# Mutating a nanobody against Pseudomonas HxsD

The target was the His-Xaa-Ser system protein HxsD from Pseudomonas: MNWPVIMHVCEAAYPLGVVQRAAYSLADTLAIEVSVETGQVKLSIFPSQDQLTLPSARVRPLVMHHLNDFALRNHINRETAGLREVLARAALTGCGLPQ

The starting binder was a 126-residue nanobody: QVQLQESGGGLVMTGGSLRLSCAVSGRTSSIYSIAWFRQAPGKEREFVSGMIWNVFFKYSADSVKDRFTISRDKTKNTVYLQMNSLKPEDTAVYYCAATSDGDSDNPLSSTSWDYWGQGTQVTVSS

Co-folded model of the target and the binder:
């Protein structure tokens, strides 16, 4: 087993908030240390427990899956923020749903 | 409410070490993450190192990653910053910060943090 597994991701595509939420979702399996520099995020990934059954070759796909899931959630949330504000305003100002 | 109190600052020679402490009190069960920031005279407050409160995840600015280590004592609700190989450019007021919000877009920004200590001065002389 080759630990730690090292990954580098672009901060523009995977903001630290996305990395943080992905790491939290994996905490039962993986322990993650991050080095943060402008534009670059380096992940150093360790097993959370002594008897991890996950092969180290599967770590990068697993982490990327979670990173991409939270990056997509983050992107959708940012793209819909203006729409949510417009819909909330409409509901409050006259075309709102009946109570 | 969460209250934060820094201690352990002081004057140290280049190459020396200090350990800062942040005592955390109040509604500590609501904390998502905690971090150290620093502000040198005439500069913006900058991120140093942070961690999630209840799971193993640590993050540091690349400029300090090999010299500074964040840690937590769960039995005392205290967070530490171990600073080794100190340089004059590390001279700053060091702040402990906490947030209950795990959905922040940019944890490196000081505006993403809800609770702040008053700071402790670290001065590194040549």

The site combined a helical face of the target, spanning L16 to A27, with a neighbouring strand from A31 to E37. The binder's CDR2 and adjoining framework ran along the strand, while all three CDRs reached the helix. Residues are numbered sequentially along each chain, without an antibody numbering scheme.

All structures and binding effects described here were computed, not measured. Each trial mutated the incumbent, the best design up to that point, and was judged against it.

## Trial 1: Y32→F

Y32→F probably made no difference to predicted binding. The binder's Y32, in CDR1, rested against target Q20 and Y24, and phenylalanine did the same. The hydroxyl therefore seemed dispensable, but removing it gained nothing, and tyrosine stayed.

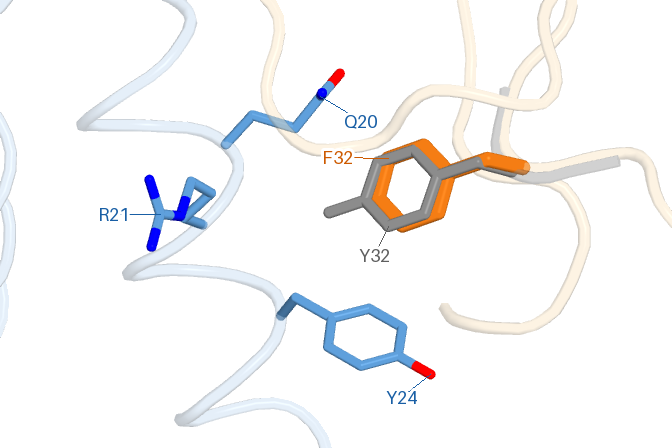
Y32→F beside target Q20, R21 and Y24, with the old side chain gray, the new one orange and target residues blue. In every panel, a dashed line is a polar contact in that particular model; a bond that most other predictions lack is treated as absent in the text.

## Trial 2: Y32→N

The Y32→N variant's predicted grip was looser than before. It could not be placed reliably on the target and was dropped. A small polar amide presumably could not replace the broad ring lying against target Q20 and Y24.

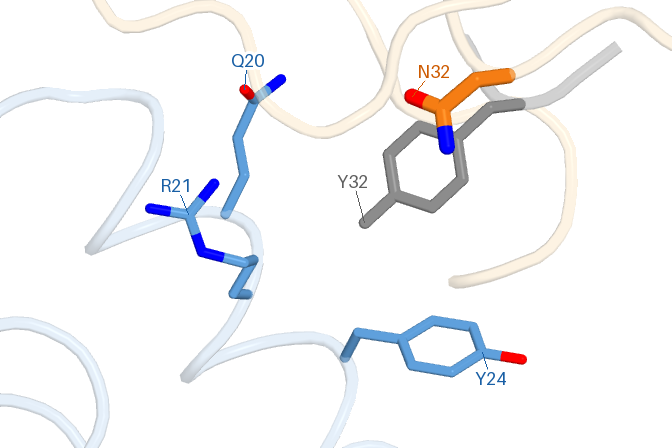
Y32→N near target Q20, R21 and Y24.

## Trial 3: S33→D

For this binder, S33→D was predicted to help binding. The CDR1 serine had only grazed target Q20, whereas aspartate formed a hydrogen bond with it. A carboxylate reaches further than a serine hydroxyl and is a good acceptor for a glutamine amide, which may explain the gain. This variant became the incumbent.

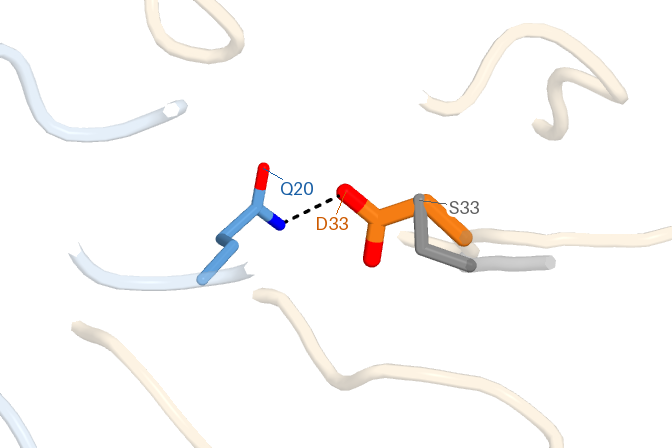
S33→D next to target Q20.

## Trial 4: F57→I

F57→I was expected to make a far poorer binder than the incumbent. In CDR2, F57 bridged the target's helix (V19, Q20, A23) and strand (I32, V34). With isoleucine, no dependable binding arrangement emerged, suggesting that hydrophobicity alone was insufficient in this largely nonpolar groove. F57 was retained.

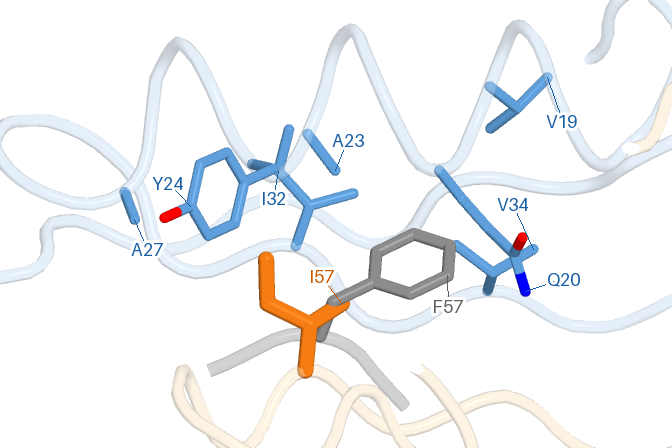
F57→I among target V19, Q20, A23, I32 and V34.

## Trial 5: Y59→G

Y59→G gave a binder predicted to be far looser than the incumbent. The CDR2 tyrosine had covered target L16 and V34 and hydrogen-bonded to Q20. The variant's position on the target was uncertain, and it was discarded. Glycine removes the whole side chain and adds backbone flexibility, and either could have hurt.

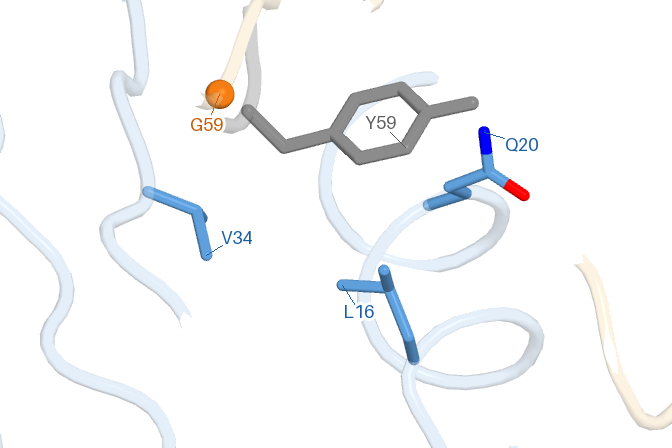
Y59→G, overlaid on the earlier design's pose, with target L16, Q20 and V34.

## Trial 6: D105→F

D105→F was computed to impair binding severely. In the incumbent, CDR3 residue D105 formed salt bridges with target R21 and R78 and a backbone hydrogen bond with G17. The variant yielded no trustworthy model of the complex and was rejected. A bulky nonpolar ring was presumably ill suited to these polar surroundings.

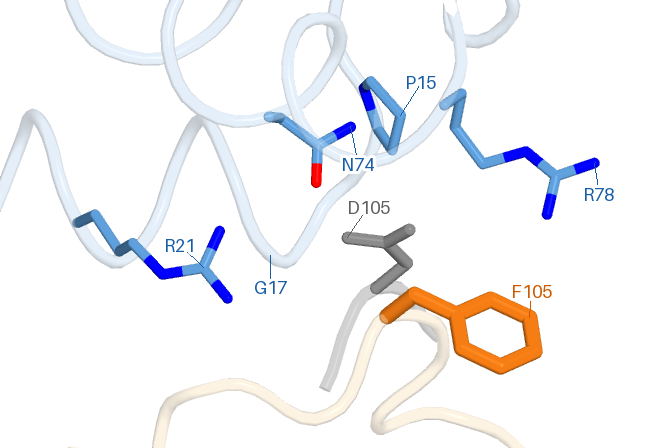
D105→F near target G17, R21 and R78.

## Trial 7: D105→E

The D105→E variant's modelled hold on the target was weaker than before. Glutamate kept the negative charge, yet lost the bonds to target G17, R21 and R78 and merely brushed P15, L16 and G17. Its extra methylene may have been too much for the space, so aspartate remained.

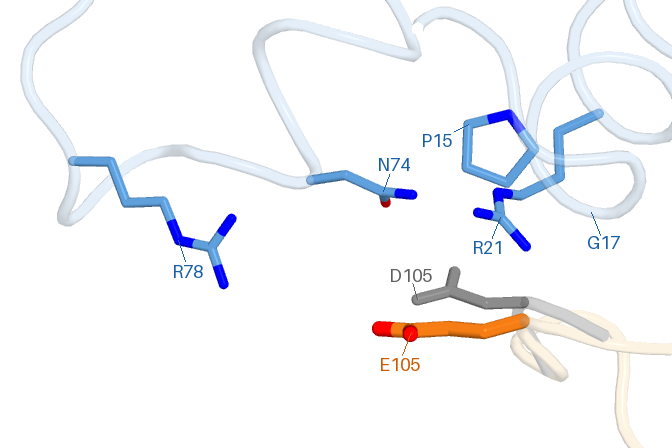
D105→E near target P15, G17, R21 and R78.

## Trial 8: D105→N

D105→N helped binding in the prediction. Asparagine gave up the salt bridges but kept the backbone bond to target G17, hydrogen-bonded to R21 and N74, and settled against P15. It is about the size of aspartate and can both donate and accept hydrogen bonds. Alongside the phenylalanine and glutamate results, this suggested that a short polar side chain mattered more than charge. N105 joined D33 in the incumbent.

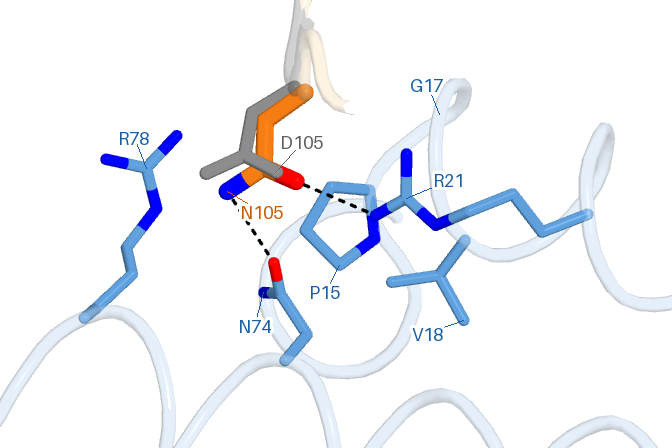
D105→N with target P15, G17, R21, N74 and R78.

## Trial 9: Y59→V

With Y59→V, the nanobody was modelled as a poorer binder than the incumbent. Valine still touched target L16 and V34 but no longer reached Q20, and binder D103 gained a hydrogen bond through its backbone to target R21. Valine appeared to fill part of the space that glycine had left empty, though too little. The mutation was not kept.

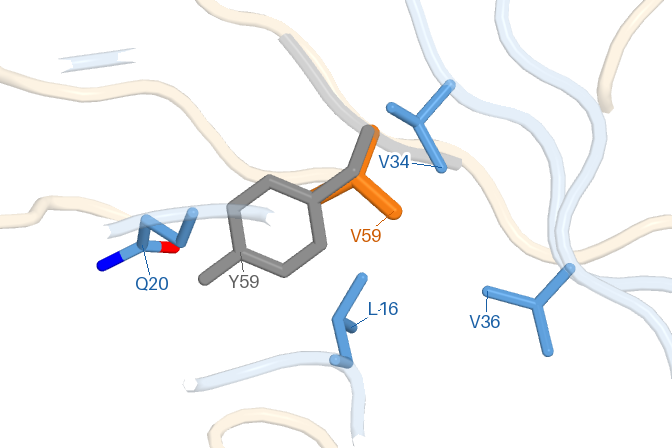
Y59→V beside target L16, Q20, V34 and V36.

## Trial 10: F57→A

F57→A produced a much looser binder, according to the computation. No convincing placement was found, and F57 stayed. A lone methyl group would leave the space between target V19, Q20, A23, I32 and V34 mostly unfilled.

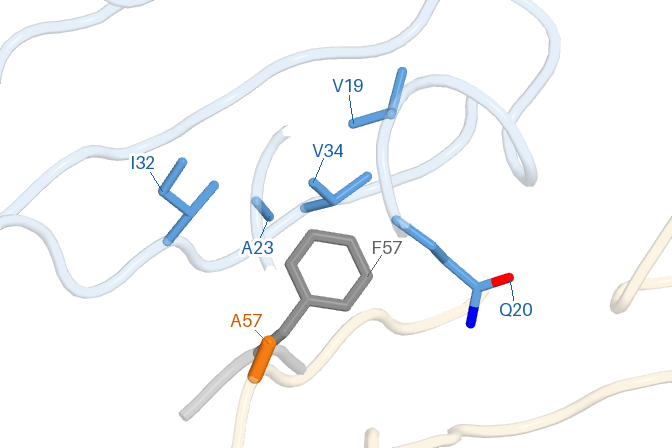
F57→A, superimposed on the earlier design's pose, with target V19, Q20, A23, I32 and V34.

## Trial 11: I52→L

I52→L was predicted to improve binding. The CDR2 isoleucine had lain against target Q20 and Y24, while leucine met only Y24. Elsewhere, binder framework residue D62 regained a hydrogen bond to target S35 seen in the starting design. Leucine branches further from the backbone and may have seated the loop better, though the contacts did not clearly explain the gain. L52 was carried forward.

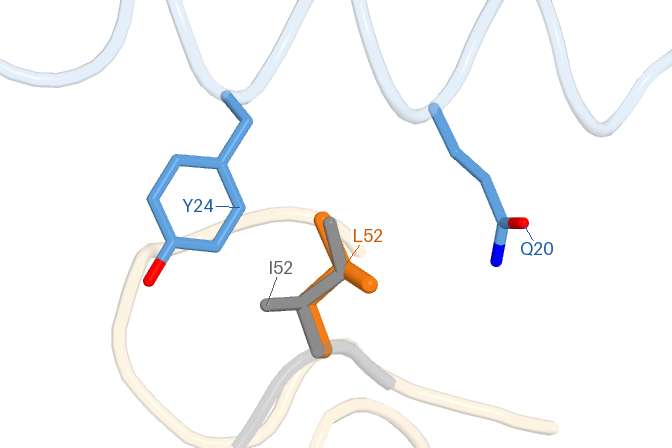
I52→L next to target Q20 and Y24.

## Trial 12: K58→L

The K58→L variant's computed grip was no tighter or looser than before. K58, in CDR2, paired its backbone with that of target I32 and V34, as neighbouring strands do in a sheet. Leucine preserved this pairing and added contact with target E33, while binder L52 lost touch with target Y24. Lysine stayed.

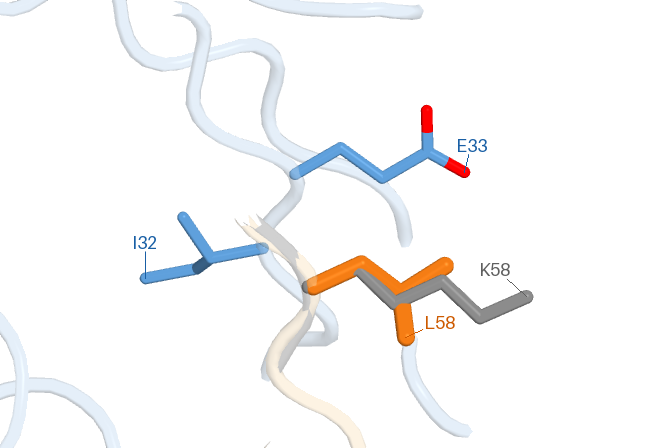
K58→L alongside target I32 and E33.

## Trial 13: Y59→L

For this binder, Y59→L was predicted to be binding-neutral. Leucine maintained contact with target L16 and V34 but could not hydrogen-bond to Q20. Binder F57 also lost contact with target V19, S60 its backbone bond to V36, and D62 its bond to S35. That leucine held level anyway, unlike glycine and valine in earlier incumbents, suggested that sufficient nonpolar bulk was the main need here. Tyrosine remained.

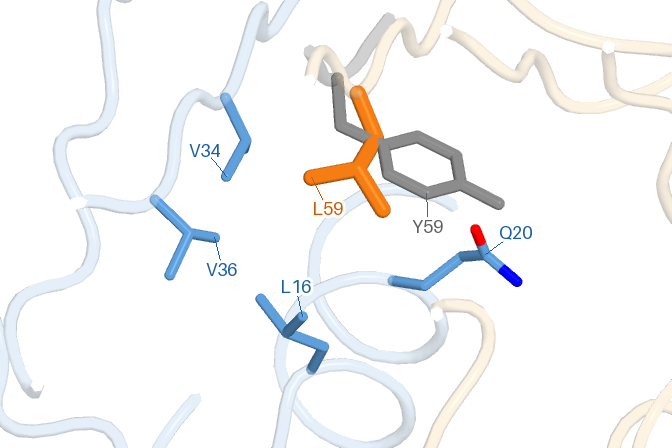
Y59→L beside target L16, Q20, V34 and V36.

## Trial 14: S104→G

S104→G left a binder predicted to be weaker than the incumbent. The backbone of S104, in CDR3, had hydrogen-bonded to target R21, whereas glycine made no lasting contact. Its neighbour N105 also lost its interactions with target P15, G17 and R21. Glycine's flexibility may have unsettled the loop, showing how a side chain can matter even where the backbone makes the bond. Serine was kept.

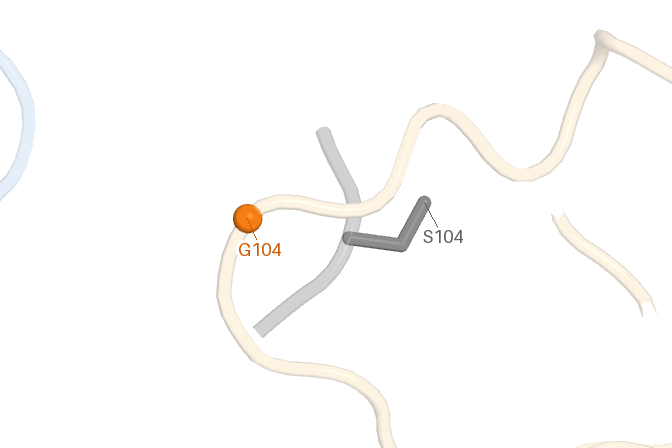
S104→G, with no target residue near enough to be drawn.

## Trial 15: Y32→I

With Y32→I, the binder was expected to hold the target far more loosely. By now binder Y32 leaned only on target Y24, and isoleucine had no persistent contact with the target. Since phenylalanine had been tolerated and asparagine had not, a flat aromatic ring seemed to be the requirement. Y32 stayed.

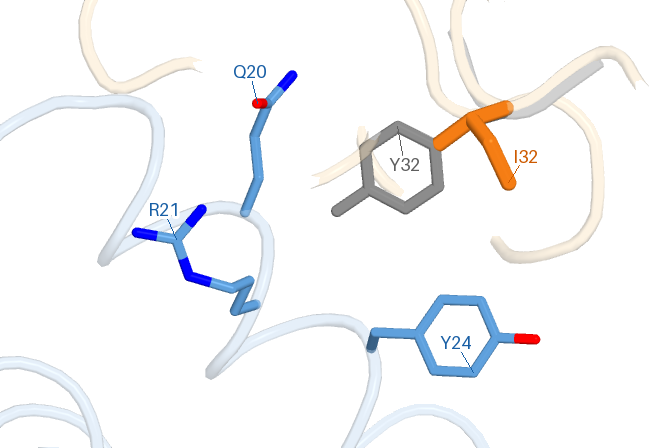
Y32→I near target Q20, R21 and Y24.

## Trial 16: F57→V

F57→V greatly weakened the modelled binding. Of phenylalanine's partners on the target, valine retained A23 and lost V19, Q20, I32 and V34. New contacts from the binder's F56 backbone to target I32, and from Y59 to target Q20, did not compensate. Like isoleucine and alanine, valine was presumably too small to span helix and strand, and it was rejected.

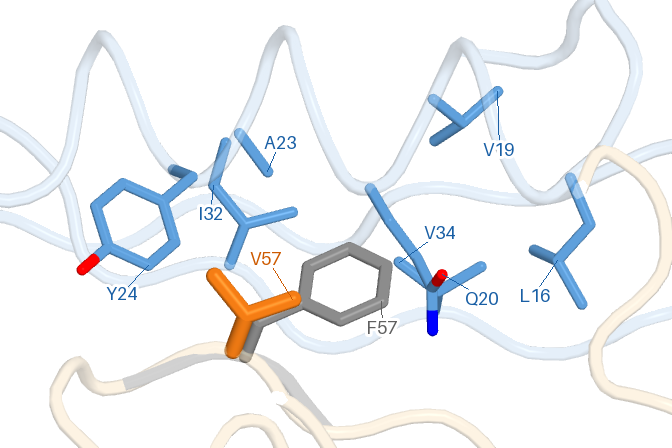
F57→V among target V19, Q20, A23, I32 and V34.

## Trial 17: K58→H

The K58→H variant's predicted grip matched the incumbent's. As with leucine, the backbone bonds to target I32 and V34 survived, while binder L52 lost contact with target Y24. This position appeared to work mainly through its backbone, and the incumbent stood.

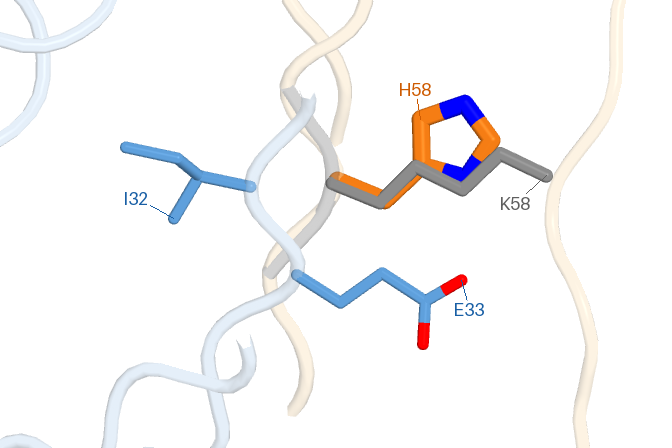
K58→H alongside target I32 and E33.

## The final design: S33→D + I52→L + D105→N

The best design combined S33→D + I52→L + D105→N. It was predicted to bind far better than the starting nanobody, and its interface was modelled with confidence.

Its sequence was: QVQLQESGGGLVMTGGSLRLSCAVSGRTSSIYDIAWFRQAPGKEREFVSGMLWNVFFKYSADSVKDRFTISRDKTKNTVYLQMNSLKPEDTAVYYCAATSDGDSNNPLSSTSWDYWGQGTQVTVSS

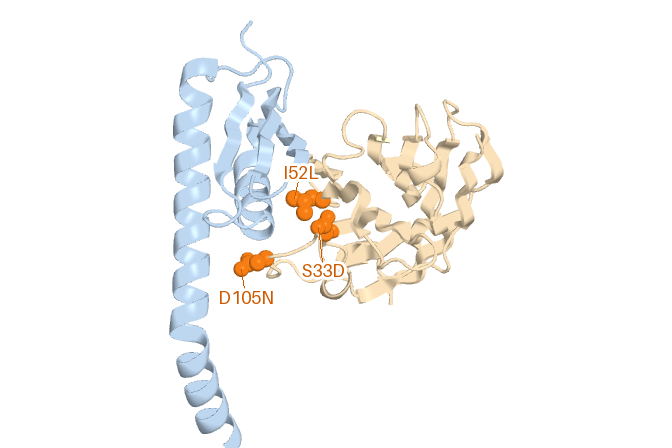
The final complex, with the target pale blue, the binder pale orange and side chains that differ from the start as orange spheres.

## What this target wants from a binder

The predictions favored aromatic and nonpolar cover for the target's helix and strand. That meant phenylalanine at binder position 57, between target V19, A23, I32 and V34, and tyrosine or phenylalanine at binder position 32, against target Y24. Leucine was preferred to isoleucine at 52, and position 59 needed a sizeable side chain, tyrosine or leucine, over target L16 and V34.

Along the target's strand, backbone bonds from binder positions 58, 60 and 62 held the chains together in the model, and 58 tolerated varied side chains. Around the helix, the predictions favored short polar residues on the binder: D33 for target Q20, S104 supporting the loop beside target R21, and N105 for target R21 and N74.

They disfavored small or beta-branched replacements at binder positions 32, 57 and 59, glycine at 104, and long or bulky side chains at 105, even when the charge complemented the target.